The starting design was a 68-residue minibinder directed at the histone deacetylase complex subunit SAP18 from Tieghemiomyces parasiticus.

Target sequence: MAANTKQYDDSAFLQSAVDRERSTPFLLRIFYNFGSNNALSKYNARRQNLPNELQVYTWRDATLKEIASLIQEVVKEARSPTATLRFHLVYPNPLLNQYSEKPLGTVVNGAVSPSDKLTLADCRLVIGDFLDVAILTGAVDTRSHSQSPDSPQSDHNSDSEHQAKKPRRDV

Starting binder: GRRLRLRVNIQDDGRVDLLTVVTDDDGGPPRILDMPNLPRENAIRSLERILEEDPDAEFAARALEVLR

All structures and changes in binding described here were computed from modelled interfaces, not measured.

The binder's third strand ran alongside a strand of the target, with Pro30, Ile32 and Asp34 making backbone hydrogen bonds to the target's Gln55 and Tyr57. Binder Ile32 rested against the target's Leu54, Val56 and Leu70, while binder Leu33, Ile50 and Phe59 gathered around Tyr57. On one flank, binder Arg5 and Arg7 formed salt bridges with the target's helical Glu73. On the other, binder Arg15 paired with target Glu21, and the binder's first helix lay across the target loop bearing Thr24 and Pro25.

Each trial made substitutions in the binder and was judged against the incumbent, the best design up to that point.

## Trial 1: P30F and R31F

Introduced together, P30F and R31F gave a predicted affinity that was severely compromised. Phe30, in the loop before the third strand, kept proline's contacts and added a backbone hydrogen bond to target Glu53. Phe31, however, lay against target Gln55 and lost arginine's hydrogen bond to Tyr57. The binder shifted, suggesting that the original arrangement accommodated this pair of rings poorly.

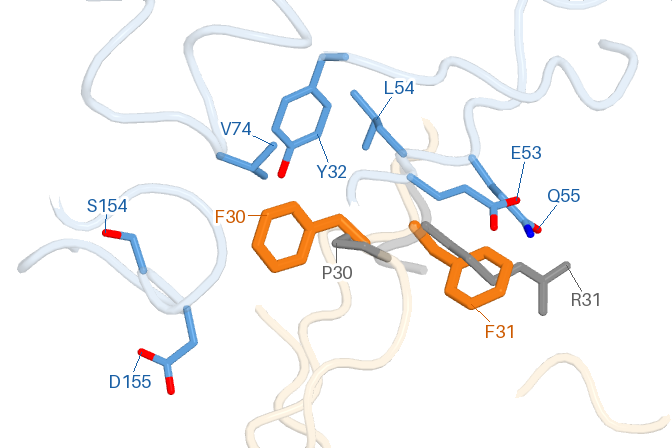
P30F and R31F near target Glu53, Leu54, Gln55 and Val74, with the old binder laid onto the new pose; old side chains are gray, new ones orange and target residues blue. Throughout, dashed lines are the polar contacts of just the one model drawn; the text follows the consensus of the predictions, so the two can differ.

## Trial 2: N42S and S46D

N42S with S46D appeared, in the model, to improve binding. In the first helix, Ser42 preserved asparagine's hydrogen bond to the backbone of target Glu21. Asp46 stayed against target Thr24 and Pro25 and gained a hydrogen bond to Thr24. A carboxylate is a good acceptor, so this bond may explain the gain, although neither substitution was tested alone. Both were carried forward.

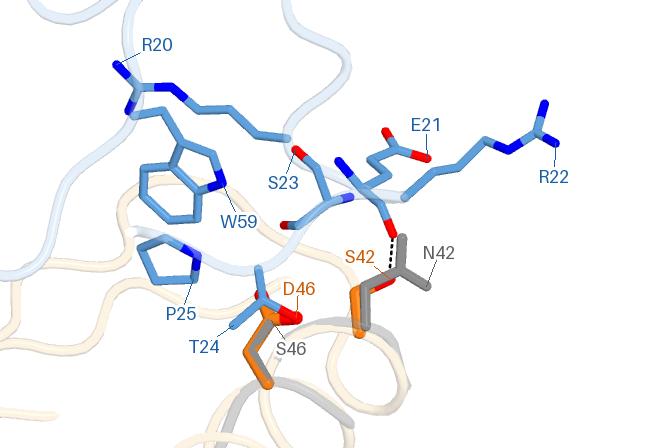
N42S and S46D beside target Glu21, Thr24 and Pro25.

## Trial 3: L33N and R49Q

Compared with the incumbent, L33N with R49Q was predicted to reduce affinity sharply. Leu33, on the third strand, had touched target Tyr57, and helical Arg49 had lain against target Thr24. The variant could not be placed reliably. A small polar amide is plausibly a poor replacement for leucine beside an aromatic ring, but shortening residue 49 may also have mattered.

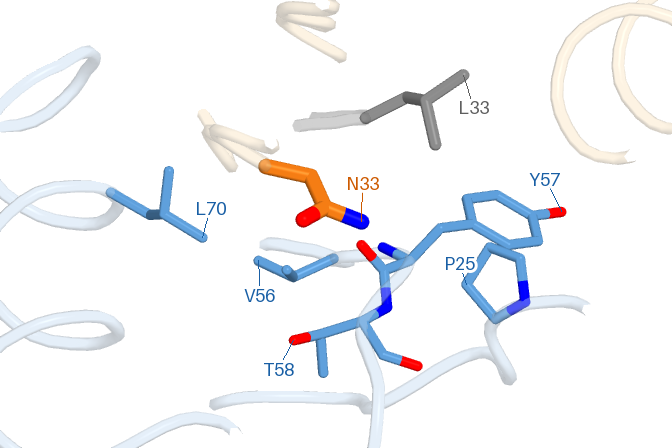
L33N near target Pro25 and Tyr57, with the variant laid onto the earlier design's pose.

## Trial 4: L33Y and F59T

Once L33Y and F59T were introduced, the design became a much weaker binder by prediction. Both original side chains had contacted target Tyr57, with Phe59 reaching it from the second helix. No dependable complex emerged. Enlarging one neighbor while shrinking the other probably spoiled the nonpolar fit around that ring.

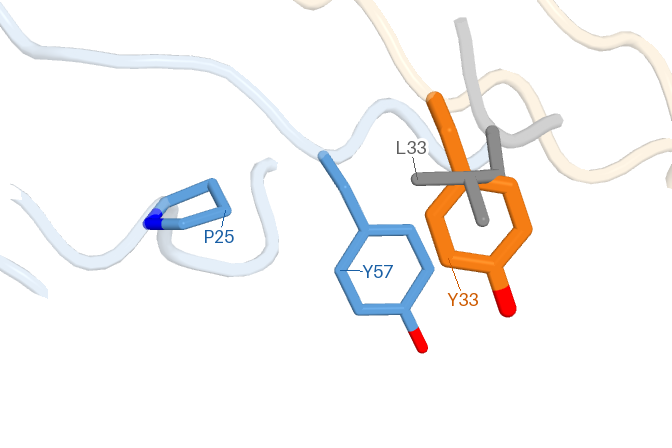
L33Y beside target Pro25 and Tyr57.

## Trial 5: R31Q and M35E

The computed effect of R31Q with M35E was strongly negative. In the incumbent, Arg31 only grazed target Gln55, whereas Met35, further along the strand, lay against target Pro25 and Trp59. The variant's position was uncertain, but putting a charge against those nonpolar rings would be expected to carry a desolvation cost.

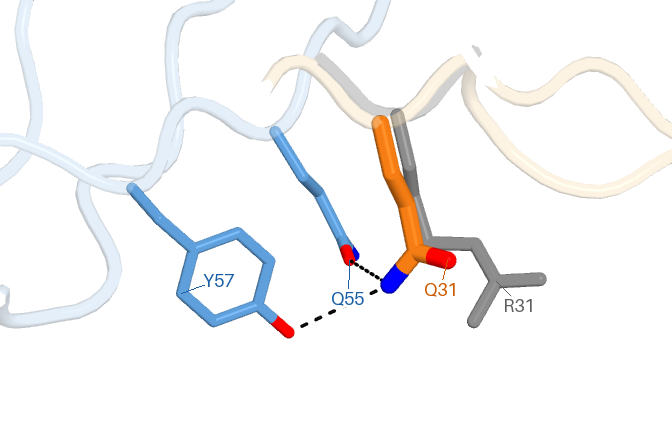
R31Q near target Gln55 and Tyr57.

## Trial 6: R5L, R7A and P39L

Introducing R5L, R7A and P39L greatly compromised the predicted affinity. The first-strand arginines had formed salt bridges with target Glu73, and Pro39, in a loop, had touched target Glu21. No convincing docking remained. Leucine and alanine cannot complement a carboxylate, which offers one explanation; losing proline's rigidity offers another.

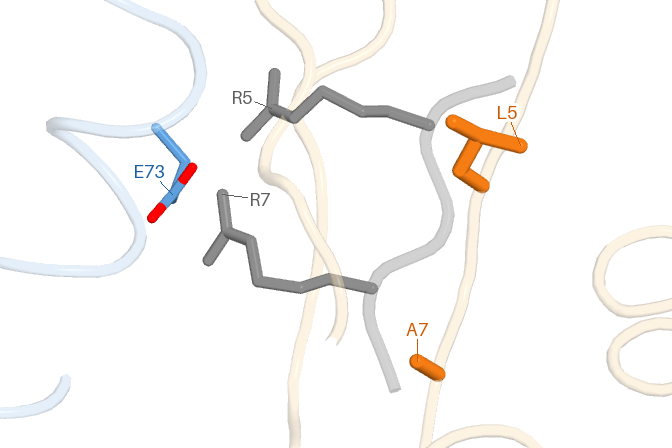
R5L and R7A near target Glu73, with the variant laid onto the earlier design's pose.

## Trial 7: L38N and R49M

L38N with R49M appeared to impair modelled binding severely. Leu38, on the third strand, had nestled against target Arg20 and Trp59, but Asn38 merely brushed Trp59. Met49 maintained the contact with target Thr24, although Asp46 lost its hydrogen bond there. The loss of leucine's nonpolar surface was a likely contributor.

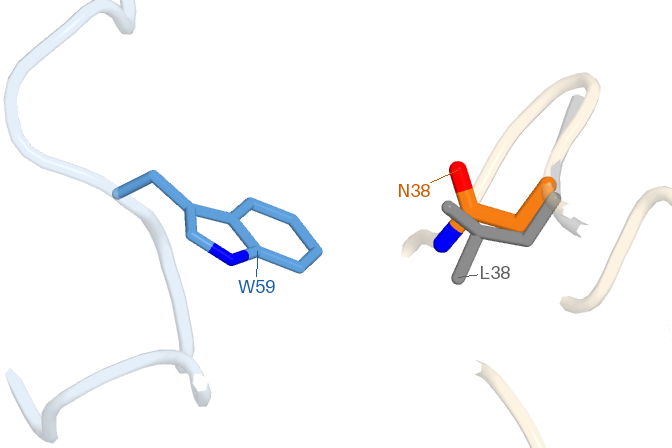
L38N beside target Trp59, with the old binder laid onto the new pose.

## Trial 8: R5E and L33F

Relative to the incumbent, R5E with L33F was predicted to reduce affinity greatly. Glu5 lost the salt bridge to target Glu73, which would tend to repel it. Phe33 still touched target Tyr57, but the binder moved, separating Pro30 from target Leu54 and Ile32 from target Val56, and breaking the Asp46 hydrogen bond. Either charge reversal or added bulk could have displaced it.

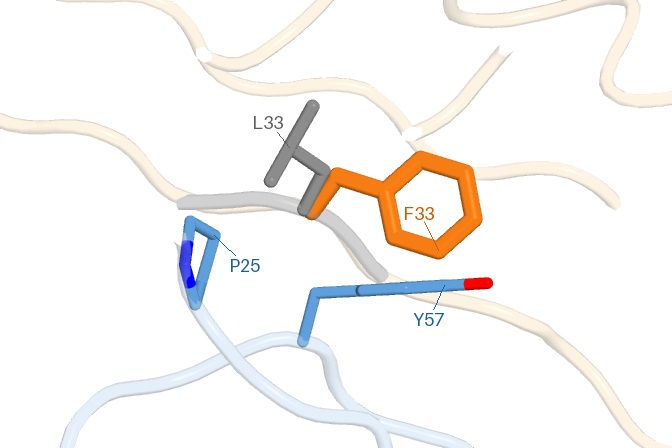
L33F against target Pro25 and Tyr57.

## Trial 9: M35F and D46A

With M35F and D46A in place, the design became a far weaker predicted binder. Phe35 touched target Pro25 and Trp59 just as methionine had. Ala46 lost the hydrogen bond to target Thr24 and scarcely reached Thr24 or Pro25. The contacts thus pointed toward position 46, without excluding a cost from the rigid ring at 35.

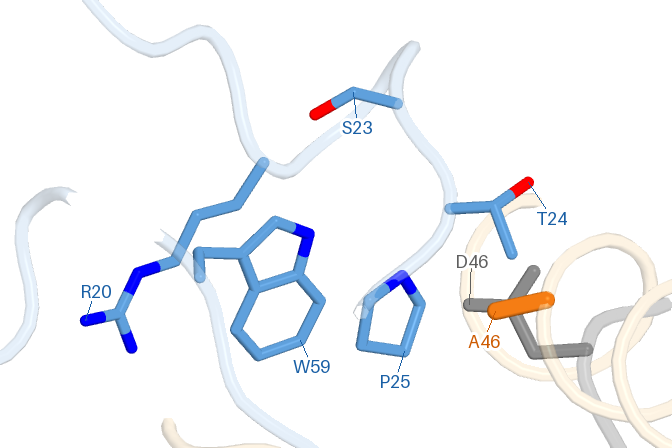
D46A near target Thr24 and Pro25.

## Trial 10: R15E and L33I

The predicted effect of R15E with L33I was markedly negative. Arg15, on the second strand, had paired with target Glu21, and Leu33 had contacted target Tyr57. The model found no trustworthy arrangement. Replacing an attraction with like charges was a plausible cause, though isoleucine's branching might also have fitted poorly.

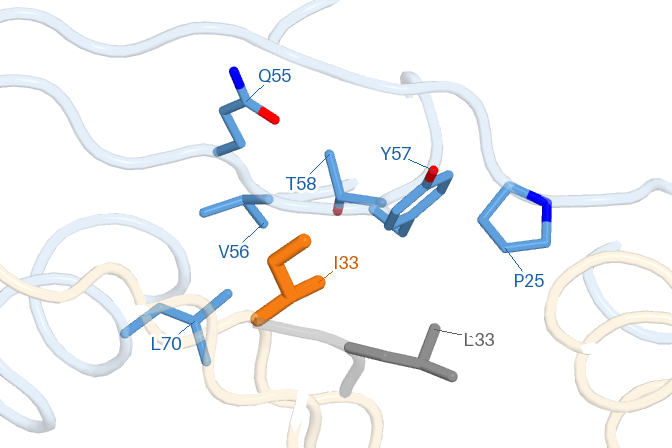
L33I near target Pro25 and Tyr57, with the variant laid onto the earlier design's pose.

## Trial 11: R7K and I32L

Introduced as a pair, R7K and I32L left the predicted affinity roughly conserved. Lys7 did not sustain the salt bridge to target Glu73. Leu32 kept the backbone pairing and the contacts with target Val56, Leu70 and Val74, exchanging Leu54 for Glu73. This suggested that the Arg7 bridge was dispensable and that either aliphatic residue could serve at 32. The incumbent was retained.

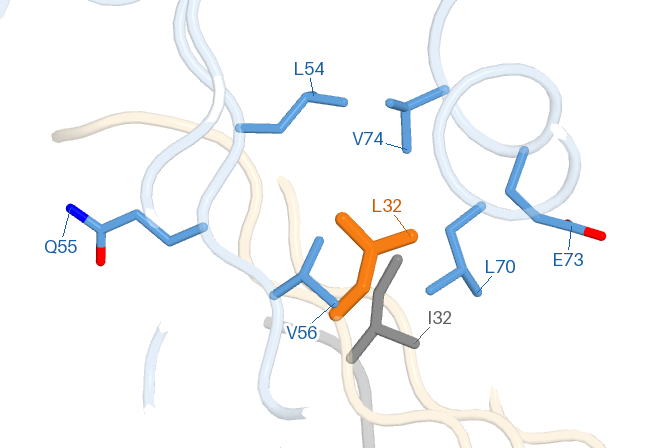
I32L among target Leu54, Val56, Leu70, Glu73 and Val74.

## Trial 12: P29V and F59M

P29V with F59M appeared to impair computed binding substantially. In the loop, Val29 kept proline's contacts with target Glu53 and Gln55 and added Leu54, but Met59 no longer engaged target Tyr57. The binder shifted, pulling Leu38 from target Arg20 and Trp59 and breaking Ser42's hydrogen bond. Flexible methionine may have been unable to provide the support of an aromatic ring.

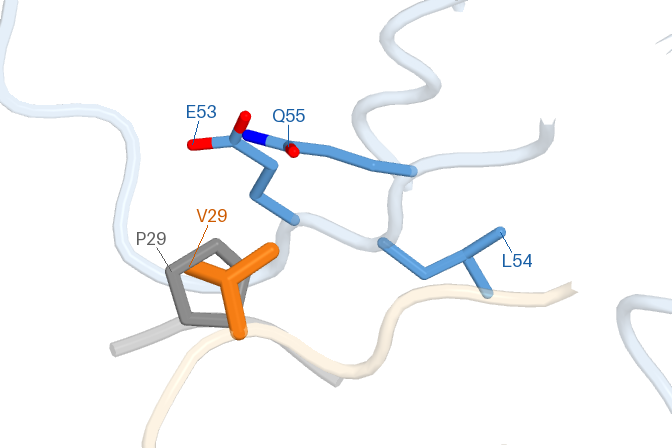
P29V beside target Glu53, Leu54 and Gln55.

## Trial 13: P30Y and D34T

Against the incumbent, P30Y with D34T was predicted to reduce affinity. Tyr30 gained a backbone hydrogen bond to target Glu53 but lost Leu54. Thr34 still touched target Leu70 and removed a negative charge near target Glu66, while binder Met35 lost contact with target Trp59. The lost nonpolar contacts may have outweighed any electrostatic relief.

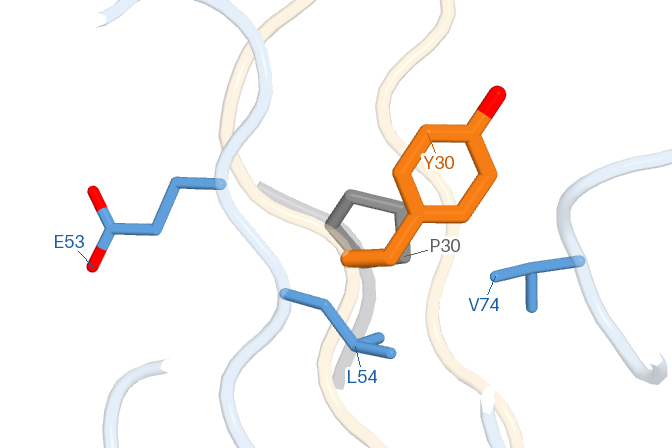
P30Y near target Glu53, Leu54 and Val74.

## Trial 14: D34S and F59W

Once D34S and F59W were introduced, the design became a tighter predicted binder. Ser34 kept the contact with target Leu70 without aspartate's like charge near Glu66. The binder's new Trp59 lay against target Tyr57, which binder Arg31 now also touched. Reduced repulsion and a broader aromatic surface could each have helped, and both substitutions entered the incumbent.

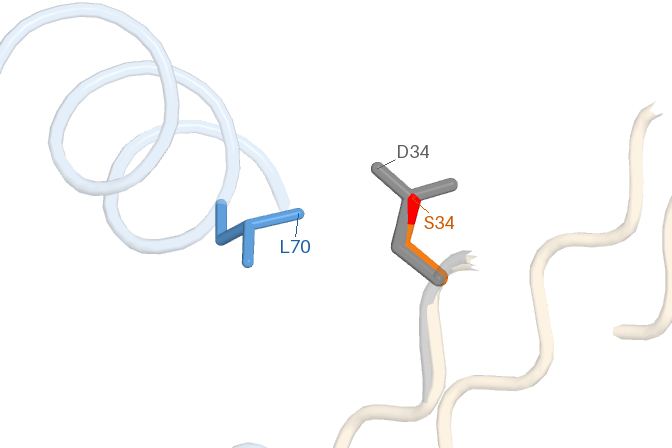
D34S beside target Leu70.

## Trial 15: R31W and R45Y

The modelled effect of R31W with R45Y was strongly negative. Trp31 touched target Gln55 and Tyr57 but lacked Arg31's hydrogen bond to Gln55. In the first helix, Arg45 had hydrogen-bonded to the backbone of target Glu21 and Ser23, whereas Tyr45 made no lasting contact. The binder shifted, and Ser42 and Asp46 lost their hydrogen bonds too. Aromatic bulk apparently could not replace these polar links.

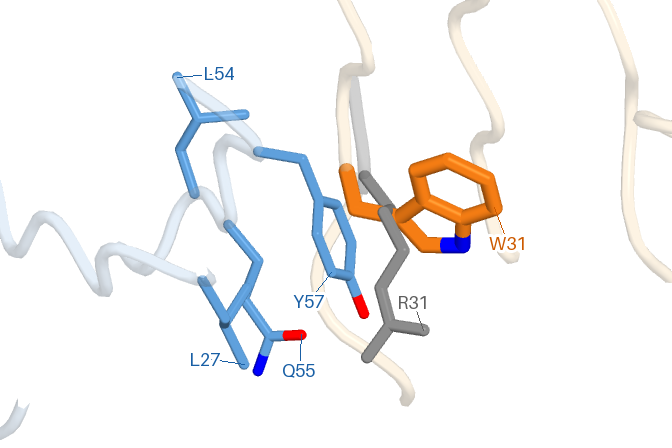
R31W near target Gln55 and Tyr57.

## Trial 16: L19H, R31Q and M35S

Introduced together, L19H, R31Q and M35S gave an improved predicted affinity. On the second strand, Leu19 had hardly reached target Glu73, but His19 hydrogen-bonded to it. Gln31 kept the hydrogen bond to target Gln55 while releasing Tyr57. Ser35 gave up most of methionine's contact with target Trp59, and a few contacts elsewhere lapsed, including Ile32 with target Val74.

The histidine bond was the most visible gain, though it was not isolated. The tolerance of Gln31 here suggested that M35E had been the liability in trial 5, albeit in a different background. All three substitutions were carried forward.

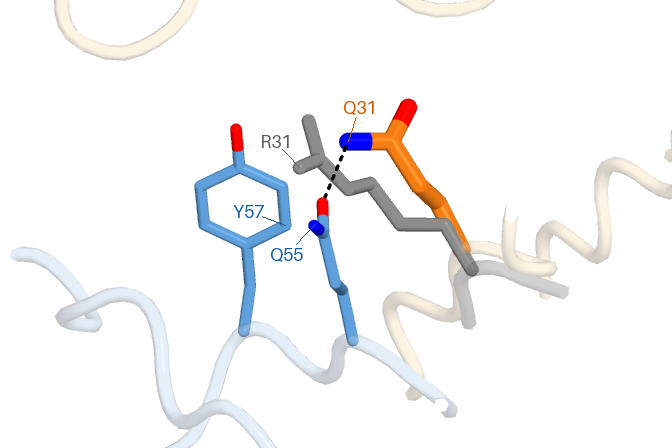
R31Q beside target Gln55 and Tyr57, with the old binder laid onto the new pose.

## Trial 17: S42A and W59T

S42A with W59T appeared to impair predicted binding drastically. Alanine lacked the hydroxyl that had bonded to the backbone of target Glu21, and threonine removed the ring that had met target Tyr57. The complex could not be modelled with confidence, and either loss might have been responsible.

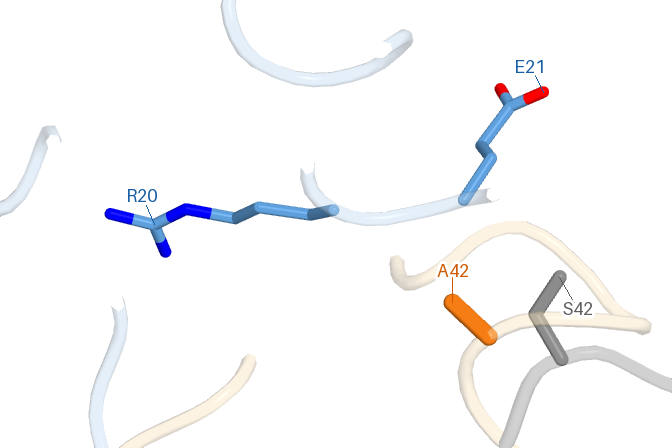
S42A near target Arg20 and Glu21, with the variant laid onto the earlier design's pose.

## The final design and the target's preferences

The best design came from trial 16 and combined L19H, R31Q, D34S, M35S, N42S, S46D and F59W. Its interface was modelled with confidence, and it was predicted to bind far better than the start.

Final binder: GRRLRLRVNIQDDGRVDLHTVVTDDDGGPPQILSSPNLPRESAIRDLERILEEDPDAEWAARALEVLR

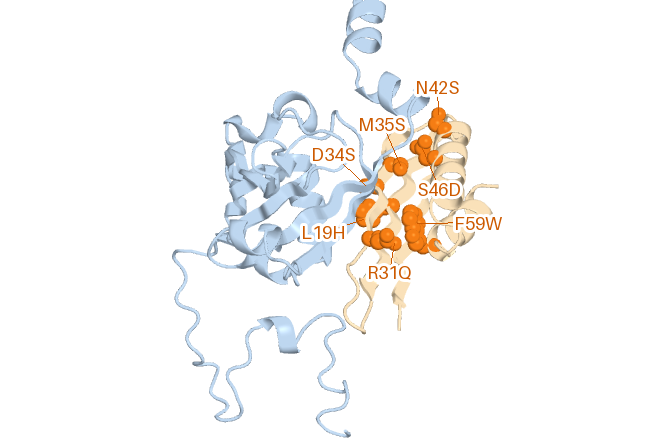
The final complex, with the target pale blue, the binder pale orange and the side chains that differ from the start as orange spheres.

Because substitutions always came in groups, preferences at single positions remain inferences. The predictions favored backbone pairing with target Gln55 and Tyr57, supported by binder Pro29, Pro30 and isoleucine or leucine at 32. Around target Tyr57, they favored keeping Leu33 and Ile50, with an aromatic residue at 59; the best design used tryptophan. Leu38 suited the surface at target Arg20.

On the flanks, the predictions favored Arg5 and His19 facing target Glu73, Arg15 facing Glu21, serine at 42 to bond with the Glu21 backbone, and aspartate at 46 against Thr24 and Pro25. Glutamine suited position 31, and small, neutral serine suited 34 and 35. They disfavored variants with acidic residues at 5, 15 or 35, aromatic rings at 30 or 31, any tested replacement of Leu33, or no ring at 59.